The target is Mediator of RNA polymerase II transcription subunit 11 from Deuterostomia, possibly a single domain of it. Its site is an extended, mostly helical surface with both hydrophobic and polar side chains.

Target sequence: MTSPTENRLKQLESIENDIANVVLNAGRAVSELSEEKPNEHLTEHYTRQFLKTLEKVEKSLTEQINYLSQVATGQPHEGSSYSAQKDAQMAIHRQDHIKSELNELKTICES

The starting design is a three-helix minibinder of 78 residues: DNLLRNAVRELRAIARRVKSPRNKRAIEIIADILQYLKDMVRSVGRAPRGDPEAKRELEESKSKAREAVEELEEVMAQ

Predicted complex (target, then binder):
């Protein structure tokens, strides 16, 4: 079974989704803060969700660096680094999707 | 990495157009937090090479983000 490889891809996808949520919550909070008459309850709600999701991402990134350090010590040569780099490249492709969502928020703020 | 960099740039550009000093400061803090998140992501990307500095850089970025979170909470409490 290829569970270890699938598990790593799944972890990277989860981190990317959490980063996307951080950016979306930041965009929603900024949208409210950009209004001349911002709703304080909505602003606080989006800001709190942004901070909560950010904390989750920080914990997930900490777990990833600890895990990757353990894998690297087993085979510290480029083989392990290249595998993690390839997983990071797939994460970068998902980041293009998040970029598109941010551009949509920018358009809303400019109208 | 480019996504977060672009997001930081866009948020800072929006902050320049916001006239409310409170809201302008809040947006700038949010942009700073995204910048620190970008630094954290970069540190994780360096970990597979066995770089011991990557973990220290992650902790530094995390500490800076925590300080920025506290500042944002103070701004929002006004």
């Amino acid at each position: 079974m290829t569970s270890p490889t699938e598990n790593r891809l799944k972890q990277l996808e989860s981190i990317e989704n959490d980063i996307a949520n951080v950016v979306l919550n930041a965009g929603r909070a900024v949208s409210e803060l950009s209004e001349e008459k911002p709703n304080e309850h909505l602003t606080e709600h989006y800001t709190r969700q942004f901070l909560k999701t950010l904390e989750k991402v920080e914990k997930s990134l900490t777990e990833q660096i600890n895990y990757l350090s353990q894998v690297a010590t087993g085979q510290p040569h480029e083989g392990s680094s290249y595998s993690a780099q390839k997983d990071a490249q797939m994460a970068i492709h998902r980041q293009d999707h998040i970029k598109s969502e941010l551009n949509e928020l920018k358009t809303i703020c400019e109208s | 990495d480019n996504l977060l960099r672009n997001a930081v740039r866009e948020l800072r550009a929006i902050a320049r157009r916001v006239k409310s000093p409170r809201n302008k400061r809040a947006i700038e803090i949010i942009a700073d937090i995204l910048q620190y998140l970008k630094d954290m992501v970069r540190s994780v990307g360096r970990a597979p090479r066995g770089d011991p500095e990557a973990k220290r850089e992650l902790e530094e970025s995390k500490s800076k983000a925590r300080e920025a979170v506290e500042e944002l909470e103070e701004v929002m409490a006004q």

Binder helix 2 runs along the site from target Leu33 and Val30, past Phe50 and Leu54, to Leu61, Ile65 and Leu68. Helix 1 reaches target residues including Ile19, Val30 and Ile98, while helix 3 meets Thr47, Leu51 and Ile65, among others. All structures and effects described here are computed predictions, with no experimental confirmation. Every mutation is in the binder, and each step is compared with the current lead, the best design up to that point.

Step 1 is N23S. In helix 2, Asn23 rests against target Leu33 and forms a hydrogen bond with its backbone. The predicted effect is neutral, and the starting design remains the current lead. Serine keeps the packing without the hydrogen bond, which suggests that this bond is dispensable.

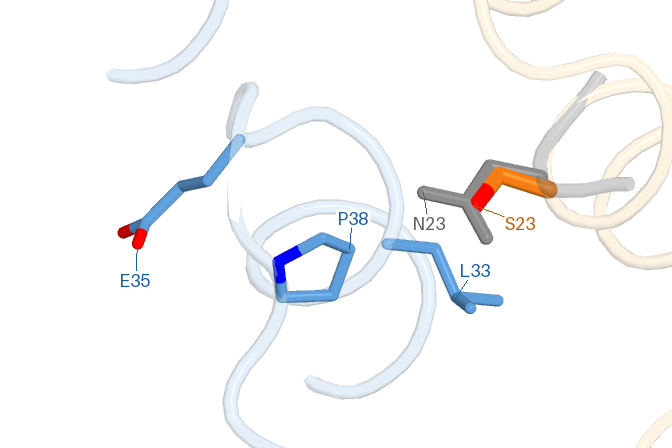
N23S is shown near target Leu33, Glu35 and Pro38, with the old side chain in gray, the new one in orange and target residues in blue. The close-ups each come from a single predicted structure, whose polar contacts are dashed; the description keeps to bonds found in a majority of the models.

Step 2 makes K55R+L72F in helix 3, where Lys55 grazes target Ile65 and Asn66, and Leu72 lies against Thr47 and Phe50. The pair ranks about the same and is not kept. Arg55 stays at the margin, Phe72 trades target Phe50 for Leu51, and binder Met76 loses target Thr43. The ring seems to redistribute packing without improving it.

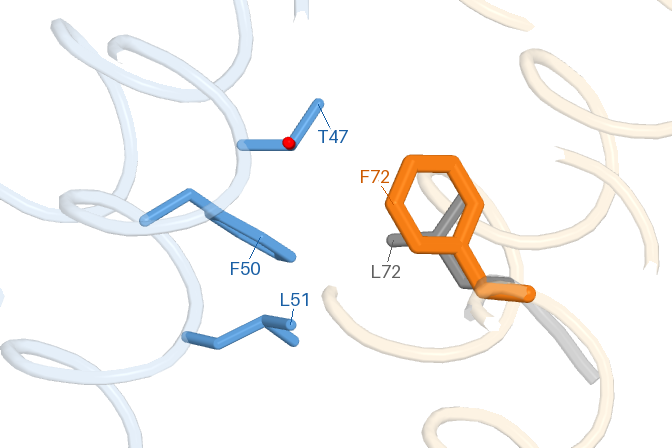
L72F is shown with target Thr47, Phe50 and Leu51.

Step 3, L11R+V44A, alters a helix 1 leucine that touches target Val30 and a helix 2 valine that touches Leu61. Little change is predicted, so the current lead stands. The pose shifts: Arg11 meets target Val30 and Leu105, Ala44 moves to Ile65, and binder Leu34 leaves target Phe50. Arginine's long aliphatic stem may partly stand in for leucine.

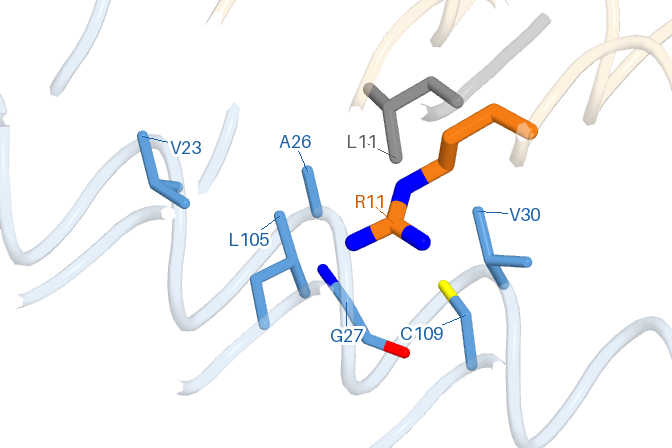
L11R is shown among target Val23, Ala26, Gly27, Val30, Leu105 and Cys109.

Step 4 brings R42D+P48A to helix 2. Arg42 has no consistent target partner, while Pro48 sits against target Leu68 and Ala84. The predicted effect is positive, and both mutations enter the current lead. Ala48 only brushes Leu68, but binder Leu3 gains target Leu102. Removing a proline may relax the helix, or reversing a charge may help indirectly; neither mutation is tested alone.

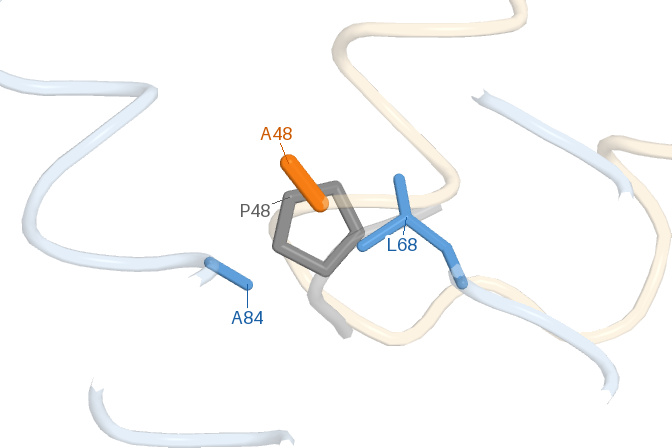
P48A is shown with target Leu68 and Ala84, the old binder laid onto the new pose.

Step 5 is L3A, shortening a helix 1 side chain that contacts target Ile98 and Leu102. It is expected neither to help nor to hurt and is set aside. Ala3 keeps Leu102 and meets target Lys99, so a large side chain appears unnecessary here.

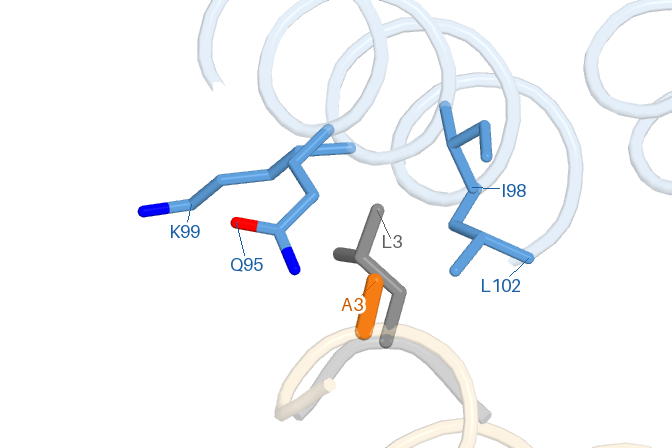
L3A is shown beside target Gln95, Ile98, Lys99 and Leu102.

Step 6 is L34F+K55Q. Leu34, midway along helix 2, contacts target Phe50, and Lys55 now has a hydrogen bond to target Asn66. This variant ranks worse and is dropped. Its placement on the target is too uncertain for new contacts to be read. Crowding by the ring and a disturbed polar contact are both possible, but remain guesses.

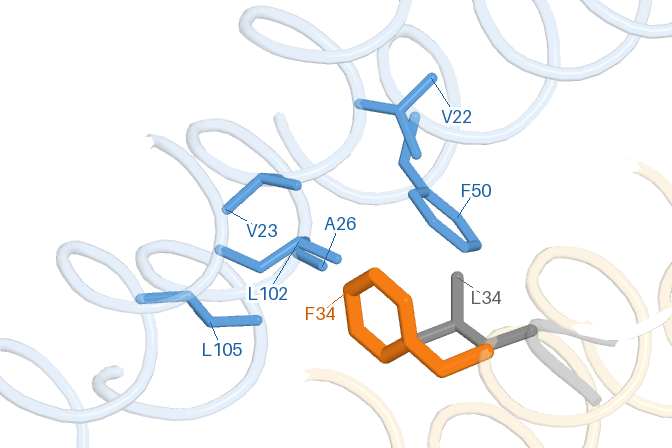
L34F is shown with target Val22, Val23, Ala26, Phe50, Leu102 and Leu105.

Step 7, N23M, returns to the asparagine that touches target Leu33 and bonds to its backbone. The mutation is expected to hurt and is not retained. Met23 keeps only the packing. Binder Ile30 loses target Val30, although binder Glu10 and Leu37 gain target Lys106 and Val57, respectively. Since serine gives up the same bond without cost, methionine's greater length is the likelier problem.

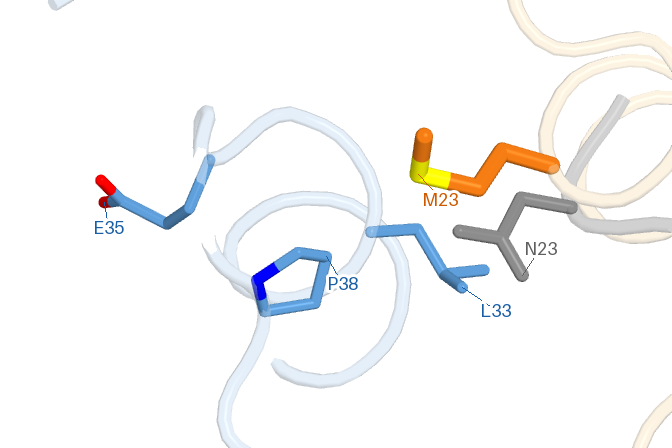
N23M is shown near target Leu33, Glu35 and Pro38.

Step 8 makes D1S at the binder's N-terminus, where Asp1 has no stable contact with the target. The variant ranks far better and becomes the current lead. Ser1 has no stable contact either, yet binder Met40 gains target Glu58 and Leu61, and binder Lys55 gains Ile65. Local contacts do not explain so large an effect. Removing a charge or changing how helix 1 begins may alter the way the bundle seats.

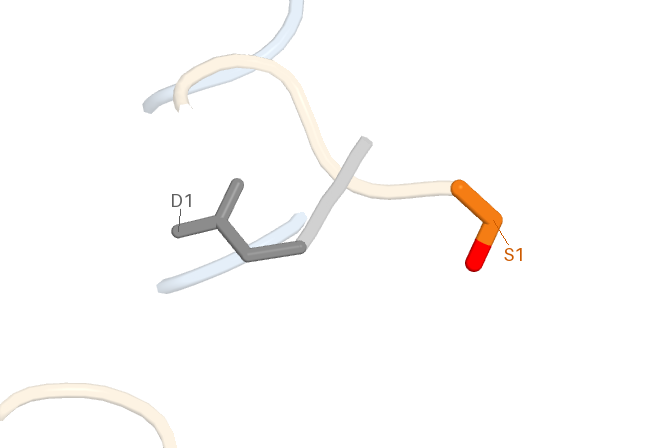
D1S is shown with the old binder laid onto the new pose and no target residue close enough to draw.

Step 9 is L11I, at the helix 1 leucine lying against target Val30. It is expected to help, and Ile11 joins the current lead. The new residue has the same partner, so any explanation is tentative: branching nearer the backbone may fit the valine more closely while keeping the contact hydrophobic.

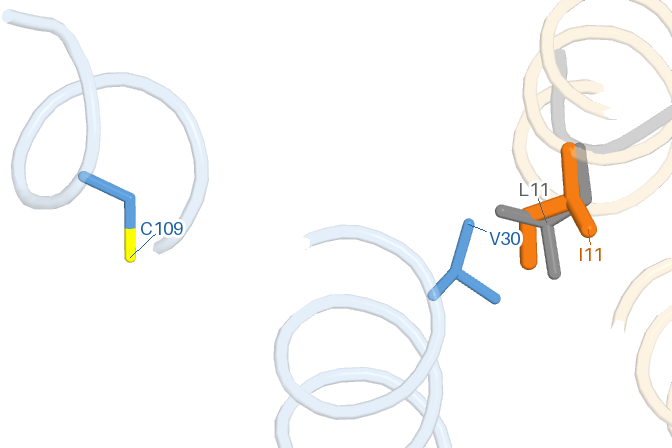
L11I is shown with target Val30 and Cys109.

Step 10, I27F, replaces a helix 2 isoleucine nestled against target Val30, Leu33 and Ser34. The predicted effect is strongly negative, and Ile27 stays. Phe27 holds Val30 and Leu33 but loses Ser34. Around it, binder Val18, Ala26 and Ile30 lose target Ser34, Leu33 and Ala26, respectively. Losses spread across the neighbors suggest that the ring wedges apart a closely fitted patch.

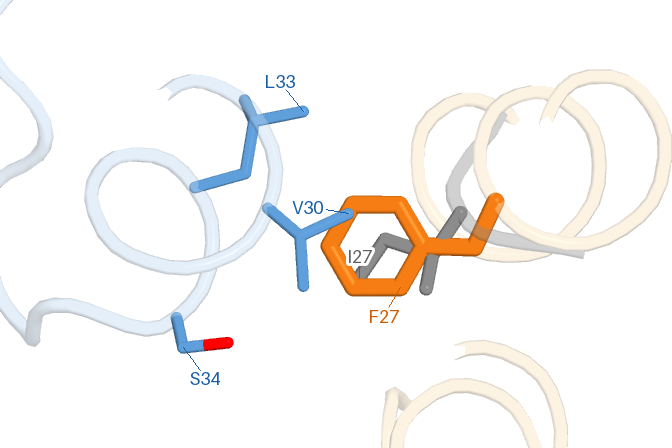
I27F is shown against target Val30, Leu33 and Ser34.

Step 11 is L37Y+K55G. Leu37 in helix 2 contacts target Leu54, while Lys55 lies on Ile65 and bonds to Asn66. The pair ranks worse and is discarded. Tyr37 touches target Leu54, Val57 and Glu58 and forms a hydrogen bond to the Leu54 backbone, whereas Gly55 hardly reaches Ile65. Losing the lysine contacts and placing glycine in a helix may outweigh those additions, though the tyrosine could itself be unfavorable.

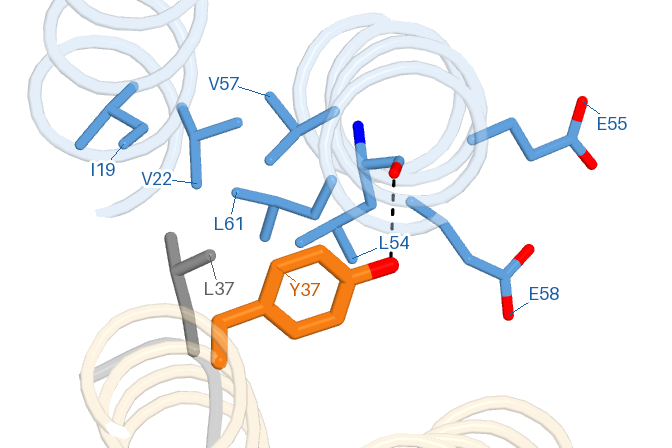
L37Y is shown among target Ile19, Val22, Leu54, Glu55, Val57, Glu58 and Leu61.

Step 12 makes R49K in helix 2, where the arginine leans on target Ile92. The ranking is essentially unchanged, as is the current lead. Lys49 has no lasting target contact, and binder Leu3 picks up target Ile98. The Ile92 contact thus seems minor or easily offset.

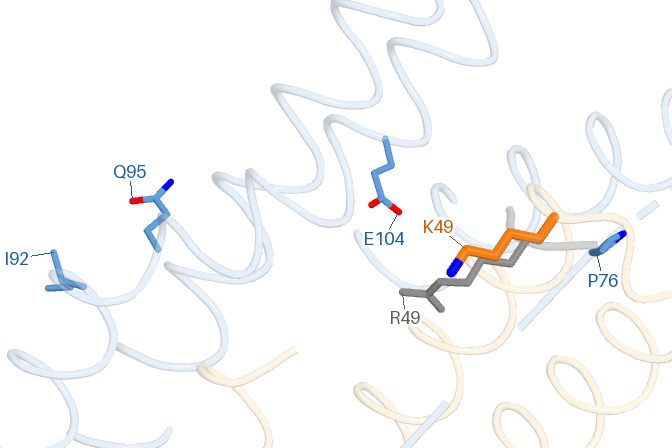
R49K is shown with target Pro76, Ile92, Gln95 and Glu104.

Step 13 is N23Y, again replacing the asparagine that packs and bonds with target Leu33. Its predicted effect is negative, so Asn23 remains. Tyr23 touches Leu33 and reaches target Pro38 in a loop, but lacks the hydrogen bond, and binder Ala26 loses Leu33. Together with serine and methionine, this points to a position better suited to small polar residues than to bulky ones.

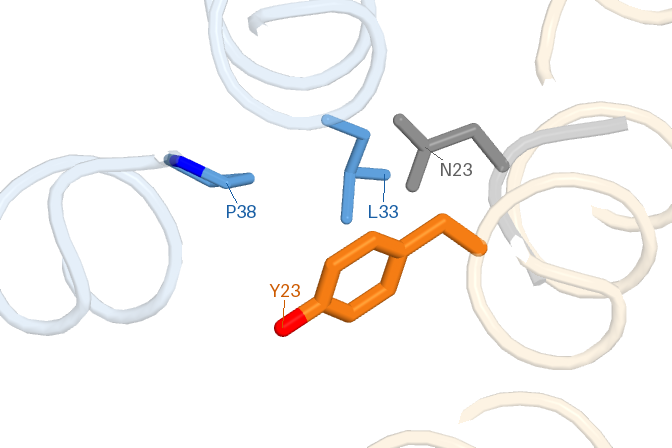
N23Y is shown beside target Leu33 and Pro38.

Step 14 is N2E+K62V. Asn2 in helix 1 touches target Lys99; Lys62 in helix 3 lies along target Glu58 and forms a hydrogen bond with target Thr62. Together the mutations are expected to hurt, and neither is kept. Glu2 has no steady partner, and Val62 retains only Glu58. Binder Met40 loses Glu58, while binder Leu58 and Leu72 gain target Thr62 and Thr47, respectively. Either mutation could account for the decline.

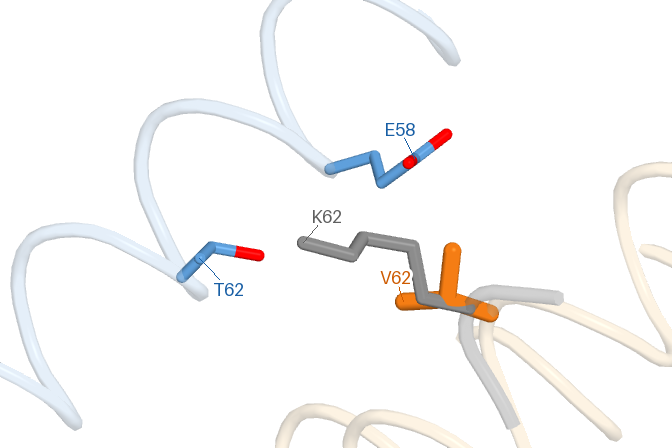
K62V is shown with target Glu58 and Thr62.

Step 15, G45P, changes a helix 2 glycine that only skims target Gln95. The variant ranks far worse and is rejected. Pro45 lightly touches target Ile92. Binder Met40 and Val44 both lose target Leu61, and binder Ala47 loses Leu68, although binder Leu72 gains Thr47. Proline cannot donate a backbone hydrogen bond and probably distorts the helix that presents the first three of these residues.

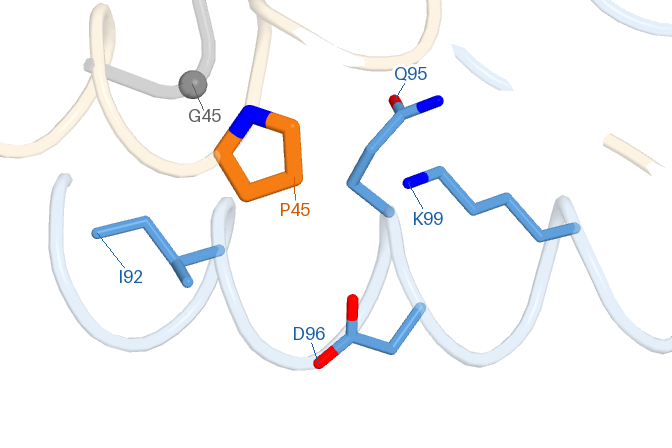
G45P is shown near target Ile92, Gln95, Asp96 and Lys99.

Step 16 is V41I, at a helix 2 valine contacting target Leu61 and Gln95. The predicted effect is negligible, and Val41 is retained. Isoleucine keeps Leu61 and exchanges Gln95 for target Ile19, suggesting room for an extra carbon but little benefit from it.

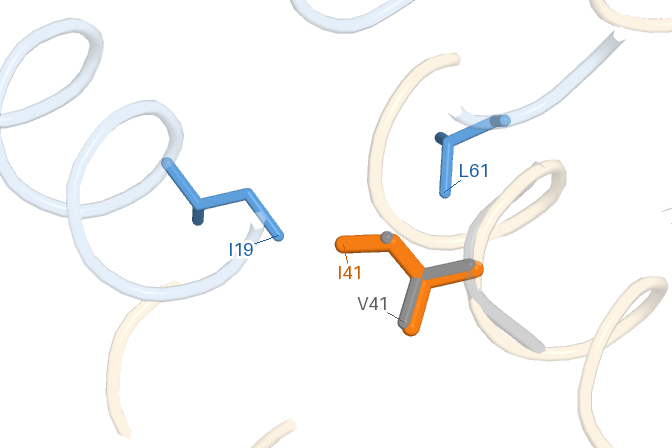
V41I is shown with target Ile19 and Leu61, the old binder laid onto the new pose.

Step 17 makes A47W+L58N. Ala47 in helix 2 meets target Ile65 and Leu68, and Leu58 in helix 3 meets Leu61 and Ile65. The combination is expected to hurt and is left behind. Trp47 adds target Ser69, while Asn58 loses Leu61. Binder Lys62 gains a salt bridge to target Glu58, but binder Met40 loses Glu58 and Leu61, and binder Lys55 loses its bond to Asn66. A polar residue in this hydrophobic patch, the bulk of tryptophan, or both may be responsible.

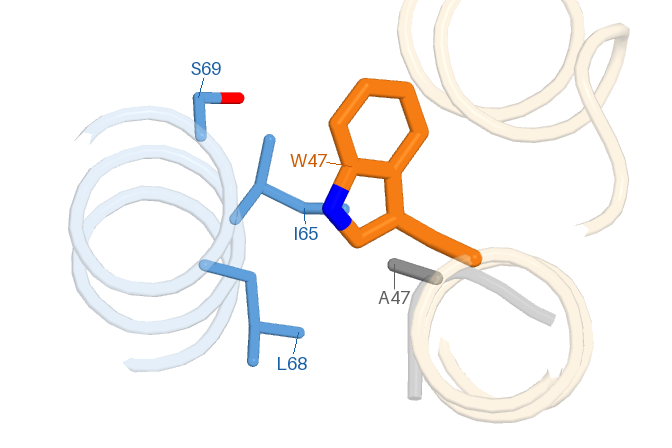
A47W is shown against target Ile65, Leu68 and Ser69.

Step 18 is A54D, at a helix 3 alanine in glancing contact with target Ile65. A large negative effect is predicted, and Ala54 stays. Asp54 also just grazes Ile65, but the pose shifts, separating binder Lys55 from target Ile65 and binder Leu58 from Leu61. A charge beside this hydrophobic patch, on a residue that favors helices less than alanine does, may unsettle helix 3.

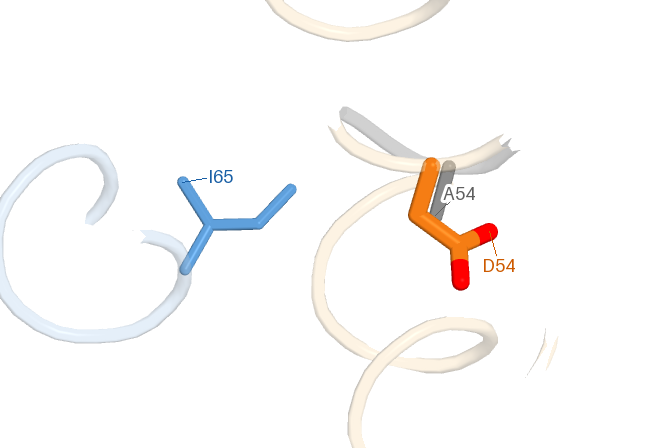
A54D is shown with target Ile65, the old binder laid onto the new pose.

Step 19, K62T, replaces the lysine that touches target Glu58 and bonds to target Thr62. It ranks about level with the current lead and is not adopted. The new threonine keeps Glu58 without the hydrogen bond; binder Leu58 gains target Thr62, and binder Met40 loses Glu58. Similar changes occur in step 14, so the decline there may owe more to N2E, although valine is never tested alone.

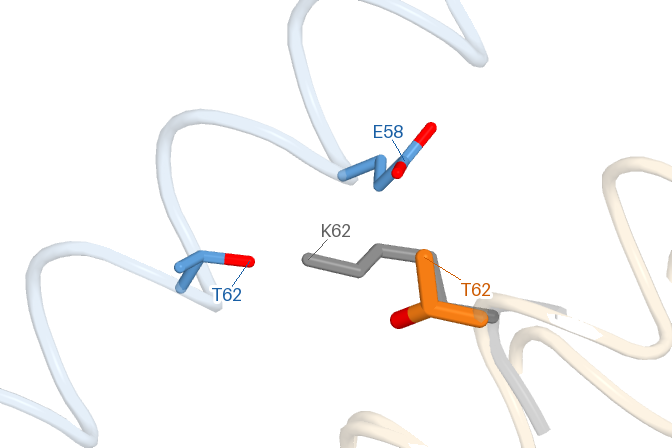
K62T is shown beside target Glu58 and Thr62.

The best design overall is the one from step 9, carrying D1S+L11I+R42D+P48A. It ranks far better than the start, and its interface is predicted with confidence.

Final sequence: SNLLRNAVREIRAIARRVKSPRNKRAIEIIADILQYLKDMVDSVGRAARGDPEAKRELEESKSKAREAVEELEEVMAQ

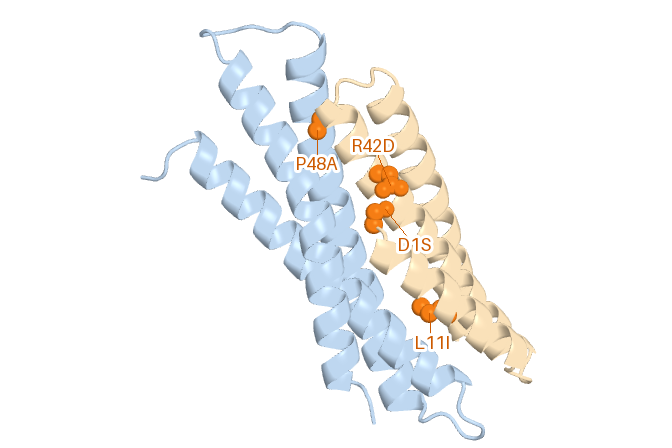
The whole final complex is shown with the target in pale blue, the binder in pale orange and the side chains that differ from the start as orange spheres.

The predictions favor a binder that lays a largely aliphatic face along the target's helices. At one end, binder Ile11, Ile14, Ile27 and Ile30 surround target Val30, with isoleucine preferred to leucine at position 11 and strongly preferred to phenylalanine at 27. Binder position 23 suits a small polar residue, asparagine or serine. In the middle, binder Ile30, Ile33, Leu34 and Leu37 cover target Phe50 and Leu54. At the other end, binder Met40, Val41, Val44, Ala47 and Leu58 cover the patch of target Leu61, Ile65 and Leu68. Binder Lys55, Lys62 and Arg66 add polar contacts to target Asn66, Thr62 and Glu58, respectively, though the Lys62 bond appears optional.

Outside this core, the predictions favor serine over aspartate at binder position 1, and Asp42 with Ala48 as a pair. They disfavor bulky side chains at binder positions 23 and 27, proline at 45 and aspartate at 54. Aromatics at 34, 37 and 47 deserve caution, but each ranks worse only alongside a second mutation. Overall, the modelled site prefers regular helices and close-fitting aliphatic side chains that leave their neighbors' packing intact.